# Antibody Fv variants against a ParD family antitoxin

The target was a bacterial ParD family antitoxin from a type II toxin-antitoxin system.

Target sequence: MPANPATVRVDASLVQDLLVRRDELVRAITAGMASGEWDQVMGPFDGLLGAIKRLEESVSVPGRQAS

Starting Fv, with heavy (HC) and light (LC) chains each numbered sequentially: VH: EVQLVQSGAEVKKPGSSVKVSCKASGGSSGIKIASWVRQAPGQGLEWMGVIILIVGETDYAQKFQGRVTITADESTSTAYMELSSLRSEDTAVYYCARLVVSSSGAGVIYWGQGTLVTVSS VL: NFMLTQPHSVSESPGKTVTISCTRSSGKIDSHSVQWYQQRPGSAPTTVIYRGSKRPSGVPDRFSGSIDSSSNSASLTISGLKTEDEADYYCQSYGSDGKGTVFGGGTKLTVL

Computed backbone of the complex, before any changes:
């Protein structure tokens, strides 16, 4: 465990990608509710899961620095 | 098959708050959208609000805006609804309802068993 | 903001067919997903139709749903009525924001 688990350095581009994917998913869910069609939601969902995984992998190694 | 299990019945005094939980088990890895719906004795279903579990995005019915807070813990697949400033009119069964969108794009809504909240002096 | 209007009650004999209507007051019924729920006395609701016409696994094929754009309504049709179908039925749909949700007032089905 890190000595200070409240702070971890992360790559800013991974955070920005996560936020973009989050917004895309929210928009896709909103459209799915309005249209009744859900097949277009899974692409944005998989995109968000990928961004989460990349961010998690970037902070799981001790001493790793965001550039 | 998704099962939704809610916390147990509660008796509350006017002016207090209640927090009801709803945990999914046996679920898929799909998208989960939780709504809270209540039903007063002898009445119909009344939507209170919604949360998209993975991102925490919420929307509330205007009637409950300012009194309801819906939260989630994605890691435990649990949604919560807190209703404050309780009055006798808030006596109802509170249901969670979960829309689960699978990898095939099918959106299915499951219901919890309900939680009776009684507000009395 | 919109309403979904259902008849307060319907009744029909075992083995017959009943149709429960759900009329949308504003916005188009066919532009938003429509769900139907069955609630037996003392029980939680269960989904019997989603996306206007689809049945979840385990729901008998005697339950069917349809959309009528000309009357701006959805319908739940139950054929081969059984006494176990006696319940309250609610329709539900979404507002234009996609997150707002509205339930119909509910229909009490009596099987005589």
């Amino acid at each position: 465990m890190p000595a200070n688990p409240a702070t971890v350095r992360v790559d800013a581009s991974l955070v920005q990608d996560l936020l973009v994917r989050r917004d895309e998913l929210v928009r896709a869910i909103t459209a799915g509710m309005a249209s009744g069609e859900w097949d277009q939601v899974m692409g944005p969902f998989d995109g968000l899961l990928g961004a989460i995984k990349r961010l998690e992998e970037s902070v799981s190694v001790p001493g790793r620095q965001a550039s | 098959e998704v099962q939704l299990v809610q916390s147990g019945a509660e008796v509350k005094k006017p002016g207090s708050s209640v927090k009801v939980s709803c945990k999914a088990s046996g679920g898929s890895s799909g998208i989960k959208i939780a709504s809270w719906v209540r039903q007063a004795p002898g009445q119909g279903l009344e939507w209170m609000g919604v949360i998209i579990l993975i991102v925490g995005e919420t929307d509330y019915a205007q009637k409950f805006q300012g009194r309801v807070t819906i939260t989630a813990d994605e890691s435990t697949s649990t949604a919560y609804m807190e209703l404050s400033s309780l009055r006798s009119e808030d006596t109802a069964v509170y249901y969670c309802a979960r829309l689960v969108v699978s990898s095939s794009g099918a959106g299915v809504i499951y219901w919890g068993q309900g939680t009776l909240v009684t507000v009395s002096s | 903001n919109f309403m979904l209007t259902q008849p307060h009650s319907v009744s029909e004999s075992p083995g017959k067919t009943v149709t429960i209507s759900c009329t949308r007051s504003s916005g188009k019924i066919d532009s938003h997903s429509v769900q139907w729920y069955q609630q037996r006395p003392g029980s939680a609701p269960t989904t019997v139709i989603y996306r206007g016409s689809k049945r979840p696994s385990g729901v008998p094929d005697r339950f069917s749903g349809s959309i009528d754009s000309s009357s701006n309504s959805a319908s739940l049709t139950i054929s081969g009525l059984k006494t176990e179908d006696e319940a309250d039925y609610y329709c539900q749909s979404y507002g234009s924001d996609g997150k707002g949700t509205v339930f119909g007032g509910g229909t009490k089905l009596t099987v005589l």

All structures and binding effects were computed, not measured.

## 1. HC I33V/LC G95D

HC I33V/LC G95D was predicted to tighten the binder's hold on the target. In CDR-H1, isoleucine had rested against target I29 and W38, whereas the smaller valine only grazed I29 and M33. LC position 95, in CDR-L3, made no lasting contact in either form. A hydrogen bond to the backbone of target A34 passed from LC H32 to LC S33. Neither substitution could be credited alone, and both entered the reference, the best design so far.

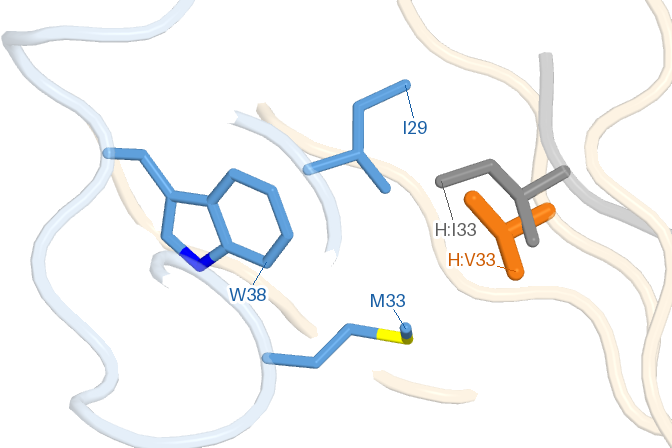
HC I33V, with the old side chain in gray, the new one in orange and target I29, M33 and W38 in blue. Only one of the repeated predictions is pictured each time, with dashes for its possible hydrogen bonds; the text counts only contacts that most of the models share.

## 2. HC E57W

The modelled outcome of HC E57W was improved engagement. This CDR-H2 position gave up a salt bridge with target R22, kept its contact with V26 and reached T30. The broad indole ring may have compensated for the lost charge pair by covering more of the helix. The mutant became the reference.

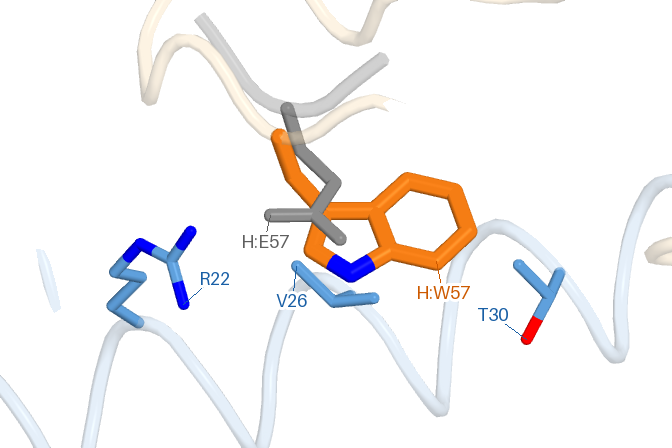
HC E57W beside target R22, V26 and T30.

## 3. HC W57D

For HC W57D, the computed verdict was neutral. Aspartate restored the salt bridge with target R22 and still met V26, while LC K99 took over the contact with T30. Polar and aromatic side chains thus appeared comparably useful here, although the contacts did not explain why glutamate had fared worse. Tryptophan was retained.

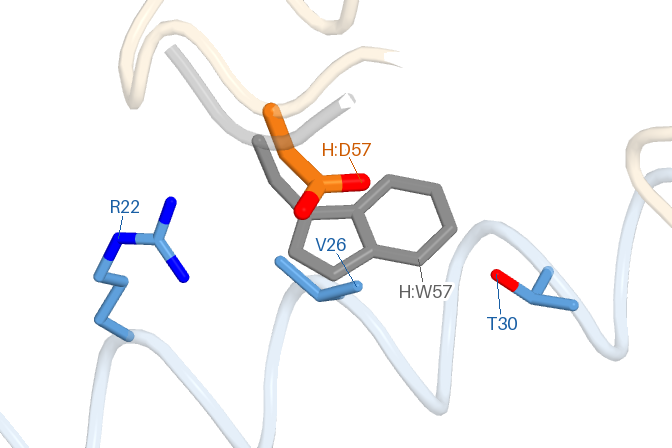
HC W57D with target R22, V26 and T30.

## 4. LC S33G

LC S33G made the predicted hold much looser and was not kept. The CDR-L1 serine had formed a backbone-to-backbone hydrogen bond with target A34, but glycine made no stable contact. Packing of LC R51 against target E37 and of LC Y94 against target A34 also disappeared. Glycine can form the same backbone bond, so its flexibility may have unsettled the loop in this sequence context.

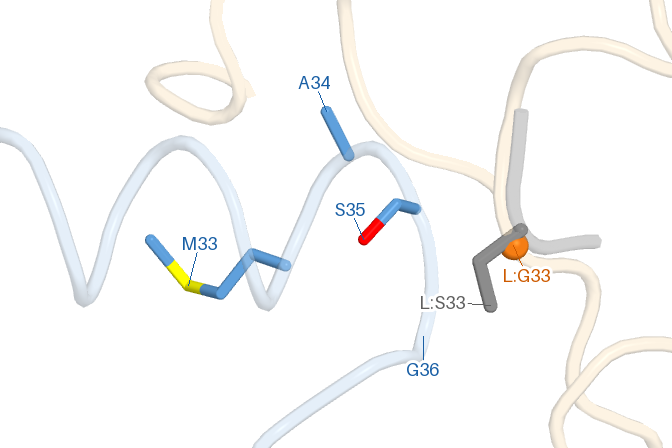
LC S33G near target M33, A34, S35 and G36.

## 5. HC V55Q/HC V101R/LC D97T

The outcome of HC V55Q/HC V101R/LC D97T was a large loss in predicted engagement. In the reference, HC V55 in CDR-H2 lay against target R22, HC V101 in CDR-H3 met W38, and LC D97 in CDR-L3 brushed T30. The mutant could not be placed reliably, leaving its contacts unknown. Replacing two compact nonpolar residues with longer polar ones was a plausible cause, but no substitution was isolated. The reference stood.

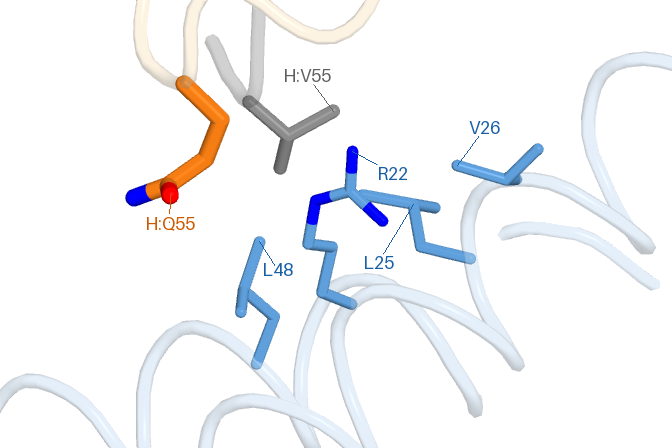
HC V55Q laid onto the earlier design's pose, with target R22, L25, V26 and L48.

## 6. HC G105R/LC D97N

HC G105R/LC D97N registered a predicted gain. The CDR-H3 glycine had skimmed target W38, whereas arginine had no steady partner, and LC position 97 stayed in marginal contact with target T30. Elsewhere, HC S102 met target M42, HC A106 met W38, and LC R51 exchanged packing against G36 and E37 for a hydrogen bond to the G36 backbone. The benefit may therefore have been indirect, perhaps through the shape of CDR-H3. Both substitutions were carried forward.

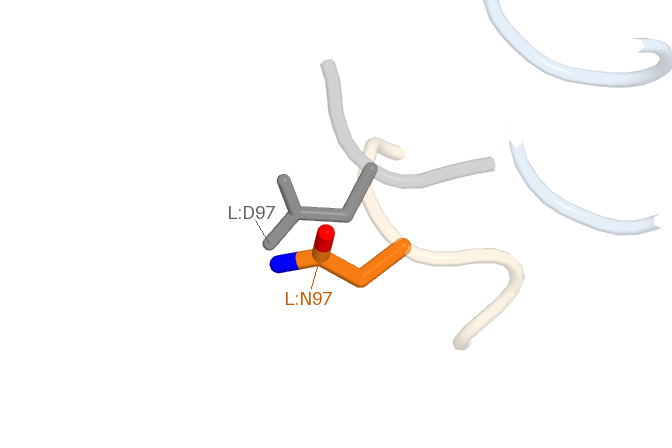
LC D97N, with no target residue near enough to be drawn.

## 7. HC V33I/W57D/R105G

With HC V33I/W57D/R105G, the modelled hold was looser. Isoleucine regained target W38, aspartate touched V26 without reaching T30 or pairing with R22, and glycine again skimmed W38. In CDR-H3, HC L99, S102 and A106 lost their contacts with target M33, M42 and W38, respectively. This thinner packing may have accounted for the decline, and the reference was unchanged.

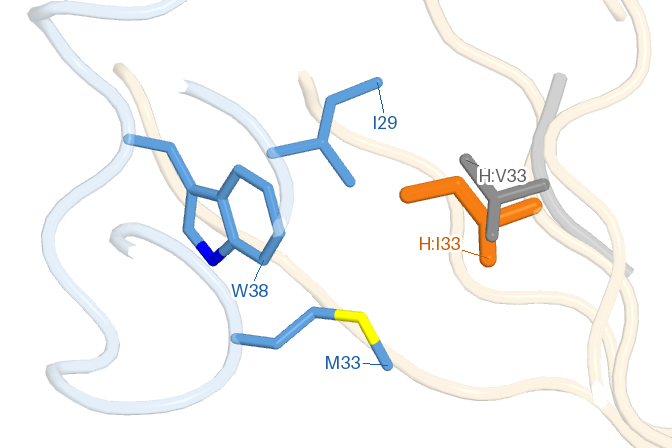
HC V33I with target I29, M33 and W38.

## 8. HC I31W

HC I31W resulted in a large loss of computed engagement and was discarded. The CDR-H1 isoleucine had nestled against target V41 and F45, while tryptophan made no persistent contact. The ring was probably too bulky to fit against this hydrophobic patch.

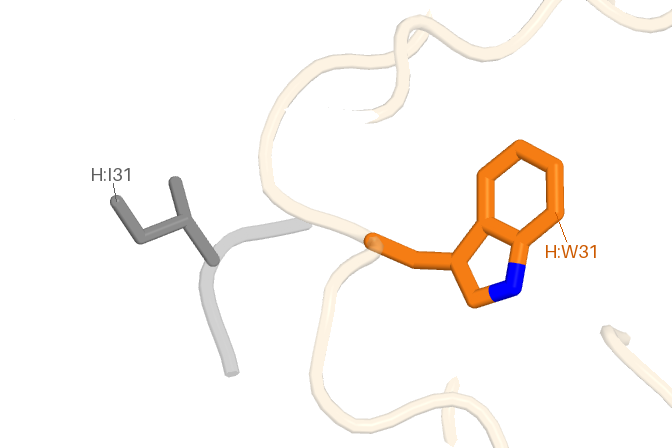
HC I31W, with the old binder laid onto the new pose and no target residue close enough to be drawn.

## 9. LC N97L

The predicted verdict on LC N97L was neutral. Asparagine had grazed target T30, and leucine grazed both T30 and A34. This CDR-L3 position seemed too peripheral for added hydrophobicity to matter, and the reference kept asparagine.

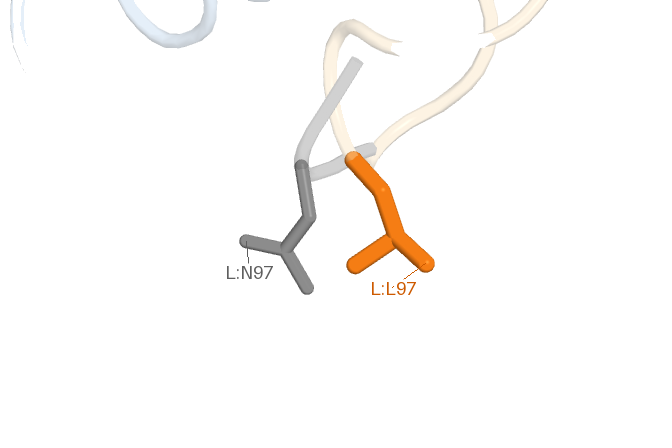
LC N97L, with no target residue in drawing range.

## 10. LC D30K/S33G/N97D

LC D30K/S33G/N97D tightened the predicted hold. In CDR-L1, lysine lightly touched target A34 where aspartate had made no steady contact, and glycine again lost the backbone bond to A34. LC D97 remained peripheral. Meanwhile, LC H32 settled against target G36 and hydrogen-bonded to E37, which also gained a salt bridge with LC R51.

LC S33G, strongly unfavorable alone in an earlier reference, was thus tolerated here, possibly because the bonds to target E37 offered another anchor. All three substitutions entered the reference.

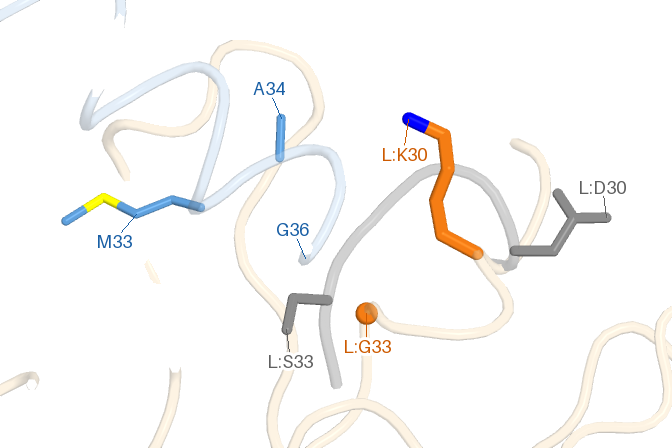
LC S33G and LC D30K near target M33, A34 and G36.

## 11. HC I54W/A106F

The outcome of HC I54W/A106F was a loss in modelled engagement. In CDR-H2, isoleucine had contacted target L48, and tryptophan added L25, F45, L49 and I52 of the target. In CDR-H3, phenylalanine met target W38 as alanine had. However, HC V33 lost target I29 and HC S102 lost M42, suggesting that the added bulk displaced neighboring packing. Neither substitution was kept.

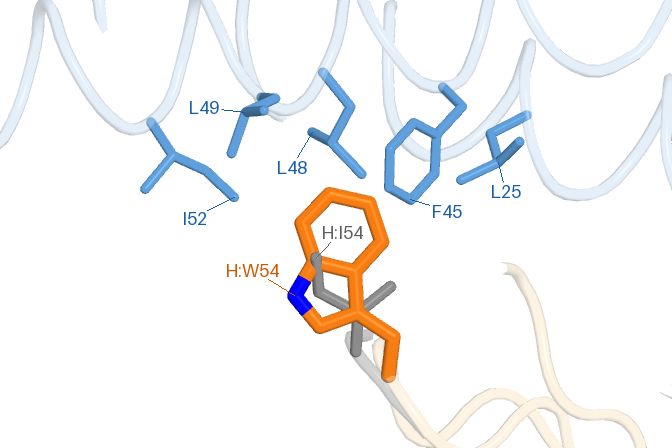
HC I54W among target L25, F45, L48, L49 and I52.

## 12. HC L99V/HC G107Y/LC Y94I

HC L99V/HC G107Y/LC Y94I registered a large predicted loss. Target M33 had been flanked by HC L99 in CDR-H3 and LC Y94 in CDR-L3. HC L99 had also pressed against target W38, which HC G107 only brushed. No dependable binding pose emerged for the mutant. Shortening both partners of M33 may have been responsible, although crowding by the new tyrosine was also possible. The reference was retained.

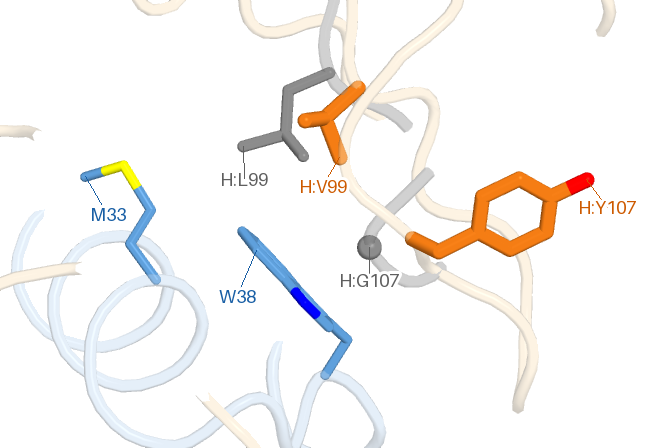
HC L99V and HC G107Y with target M33 and W38.

## 13. LC K30F/K99I

LC K30F/K99I loosened the computed hold. Phenylalanine in CDR-L1 lay more fully against target A34 than lysine had, and isoleucine in CDR-L3 picked up a faint contact with T30, but HC L99 lost target M33. The gains at the rim may not have offset that loss or the removal of two positive charges. The mutant was set aside.

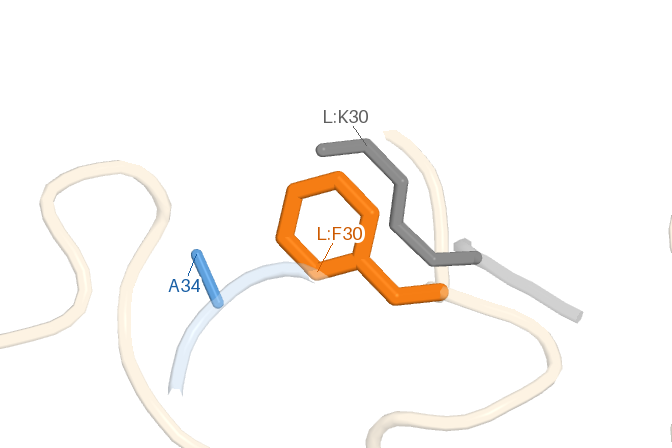
LC K30F beside target A34.

## 14. HC I52F/HC G107Y/LC S96M

HC I52F/HC G107Y/LC S96M led to a loss of predicted engagement. Phenylalanine in CDR-H2 kept target V26 and I29 and added M33. Tyrosine in CDR-H3 firmed up a glancing contact with target W38, and methionine in CDR-L3 did likewise with A34 while adding T30. Yet HC V33, W57 and L99 lost target I29, T30 and M33, respectively. Larger side chains again appeared to gain contacts at their neighbors' expense, and the reference stood.

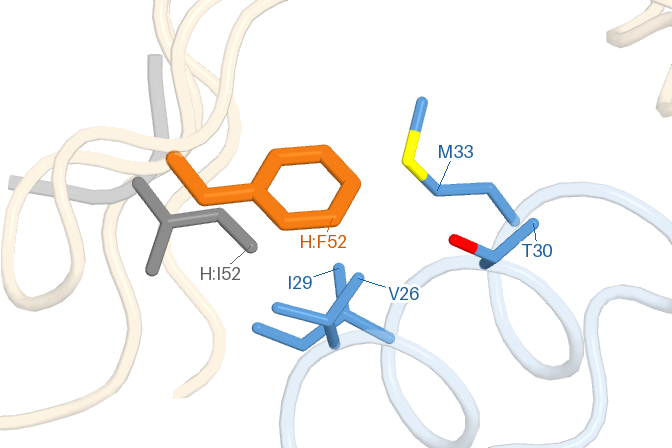
HC I52F with target V26, I29, T30 and M33.

## 15. HC W57D

In the updated reference, the computed verdict on HC W57D was again neutral. Aspartate traded target T30 for the R22 salt bridge and kept V26. Nearby packing shifted, with HC V33 and LC K99 replacing HC L99 against target M33, and HC S102 losing M42. The changes apparently balanced, and tryptophan stayed.

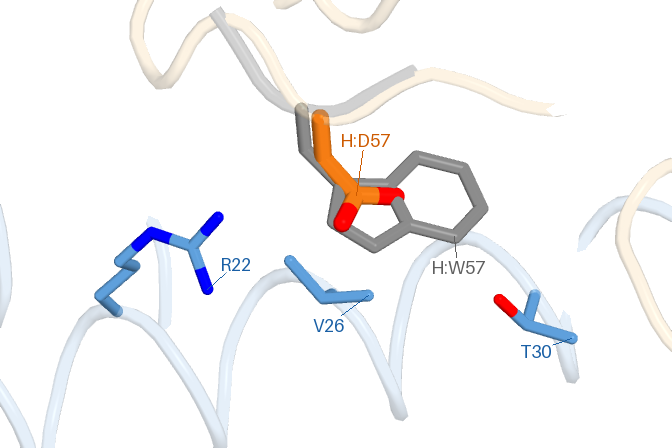
HC W57D beside target R22, V26 and T30.

## Final design and target preferences

Mutant 10 was the best overall and was predicted to bind far better than the starting design. It carried HC I33V/E57W/G105R and LC D30K/S33G/G95D.

Final sequence: VH: EVQLVQSGAEVKKPGSSVKVSCKASGGSSGIKVASWVRQAPGQGLEWMGVIILIVGWTDYAQKFQGRVTITADESTSTAYMELSSLRSEDTAVYYCARLVVSSSRAGVIYWGQGTLVTVSS VL: NFMLTQPHSVSESPGKTVTISCTRSSGKIKSHGVQWYQQRPGSAPTTVIYRGSKRPSGVPDRFSGSIDSSSNSASLTISGLKTEDEADYYCQSYDSDGKGTVFGGGTKLTVL

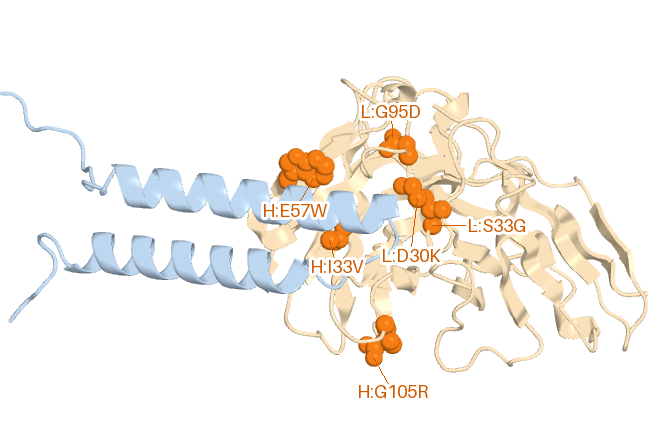
The final complex, with the target in pale blue, the binder in pale orange and side chains differing from the start as orange spheres.

The predictions favored a largely aliphatic surface against the target's helices: HC I31 on target F45, HC V33 and I52 around I29, HC I54 on L48 and HC V55 on R22. HC L99, V101 and A106 surrounded target W38, HC S102 met M42, and HC L99 shared M33 with the aromatic LC Y94. HC position 57 accepted either tryptophan for packing or aspartate for charge pairing. Target G36 and E37 were suited by polar partners, LC H32 as a hydrogen bonder and LC R51 as a positive charge.

The predictions disfavored tryptophan at HC position 31 and LC S33G on its own. They also disfavored combinations that put long polar residues at HC positions 55 and 101, shortened the partners of target M33, or replaced the lysines at LC positions 30 and 99 with hydrophobic residues. Mutants with aromatics at HC positions 52, 54, 106 or 107 also fared worse, although none of these was tested alone. Overall, the predictions favored preserving the close fit of moderate-sized side chains around target I29, M33 and W38 over adding bulk.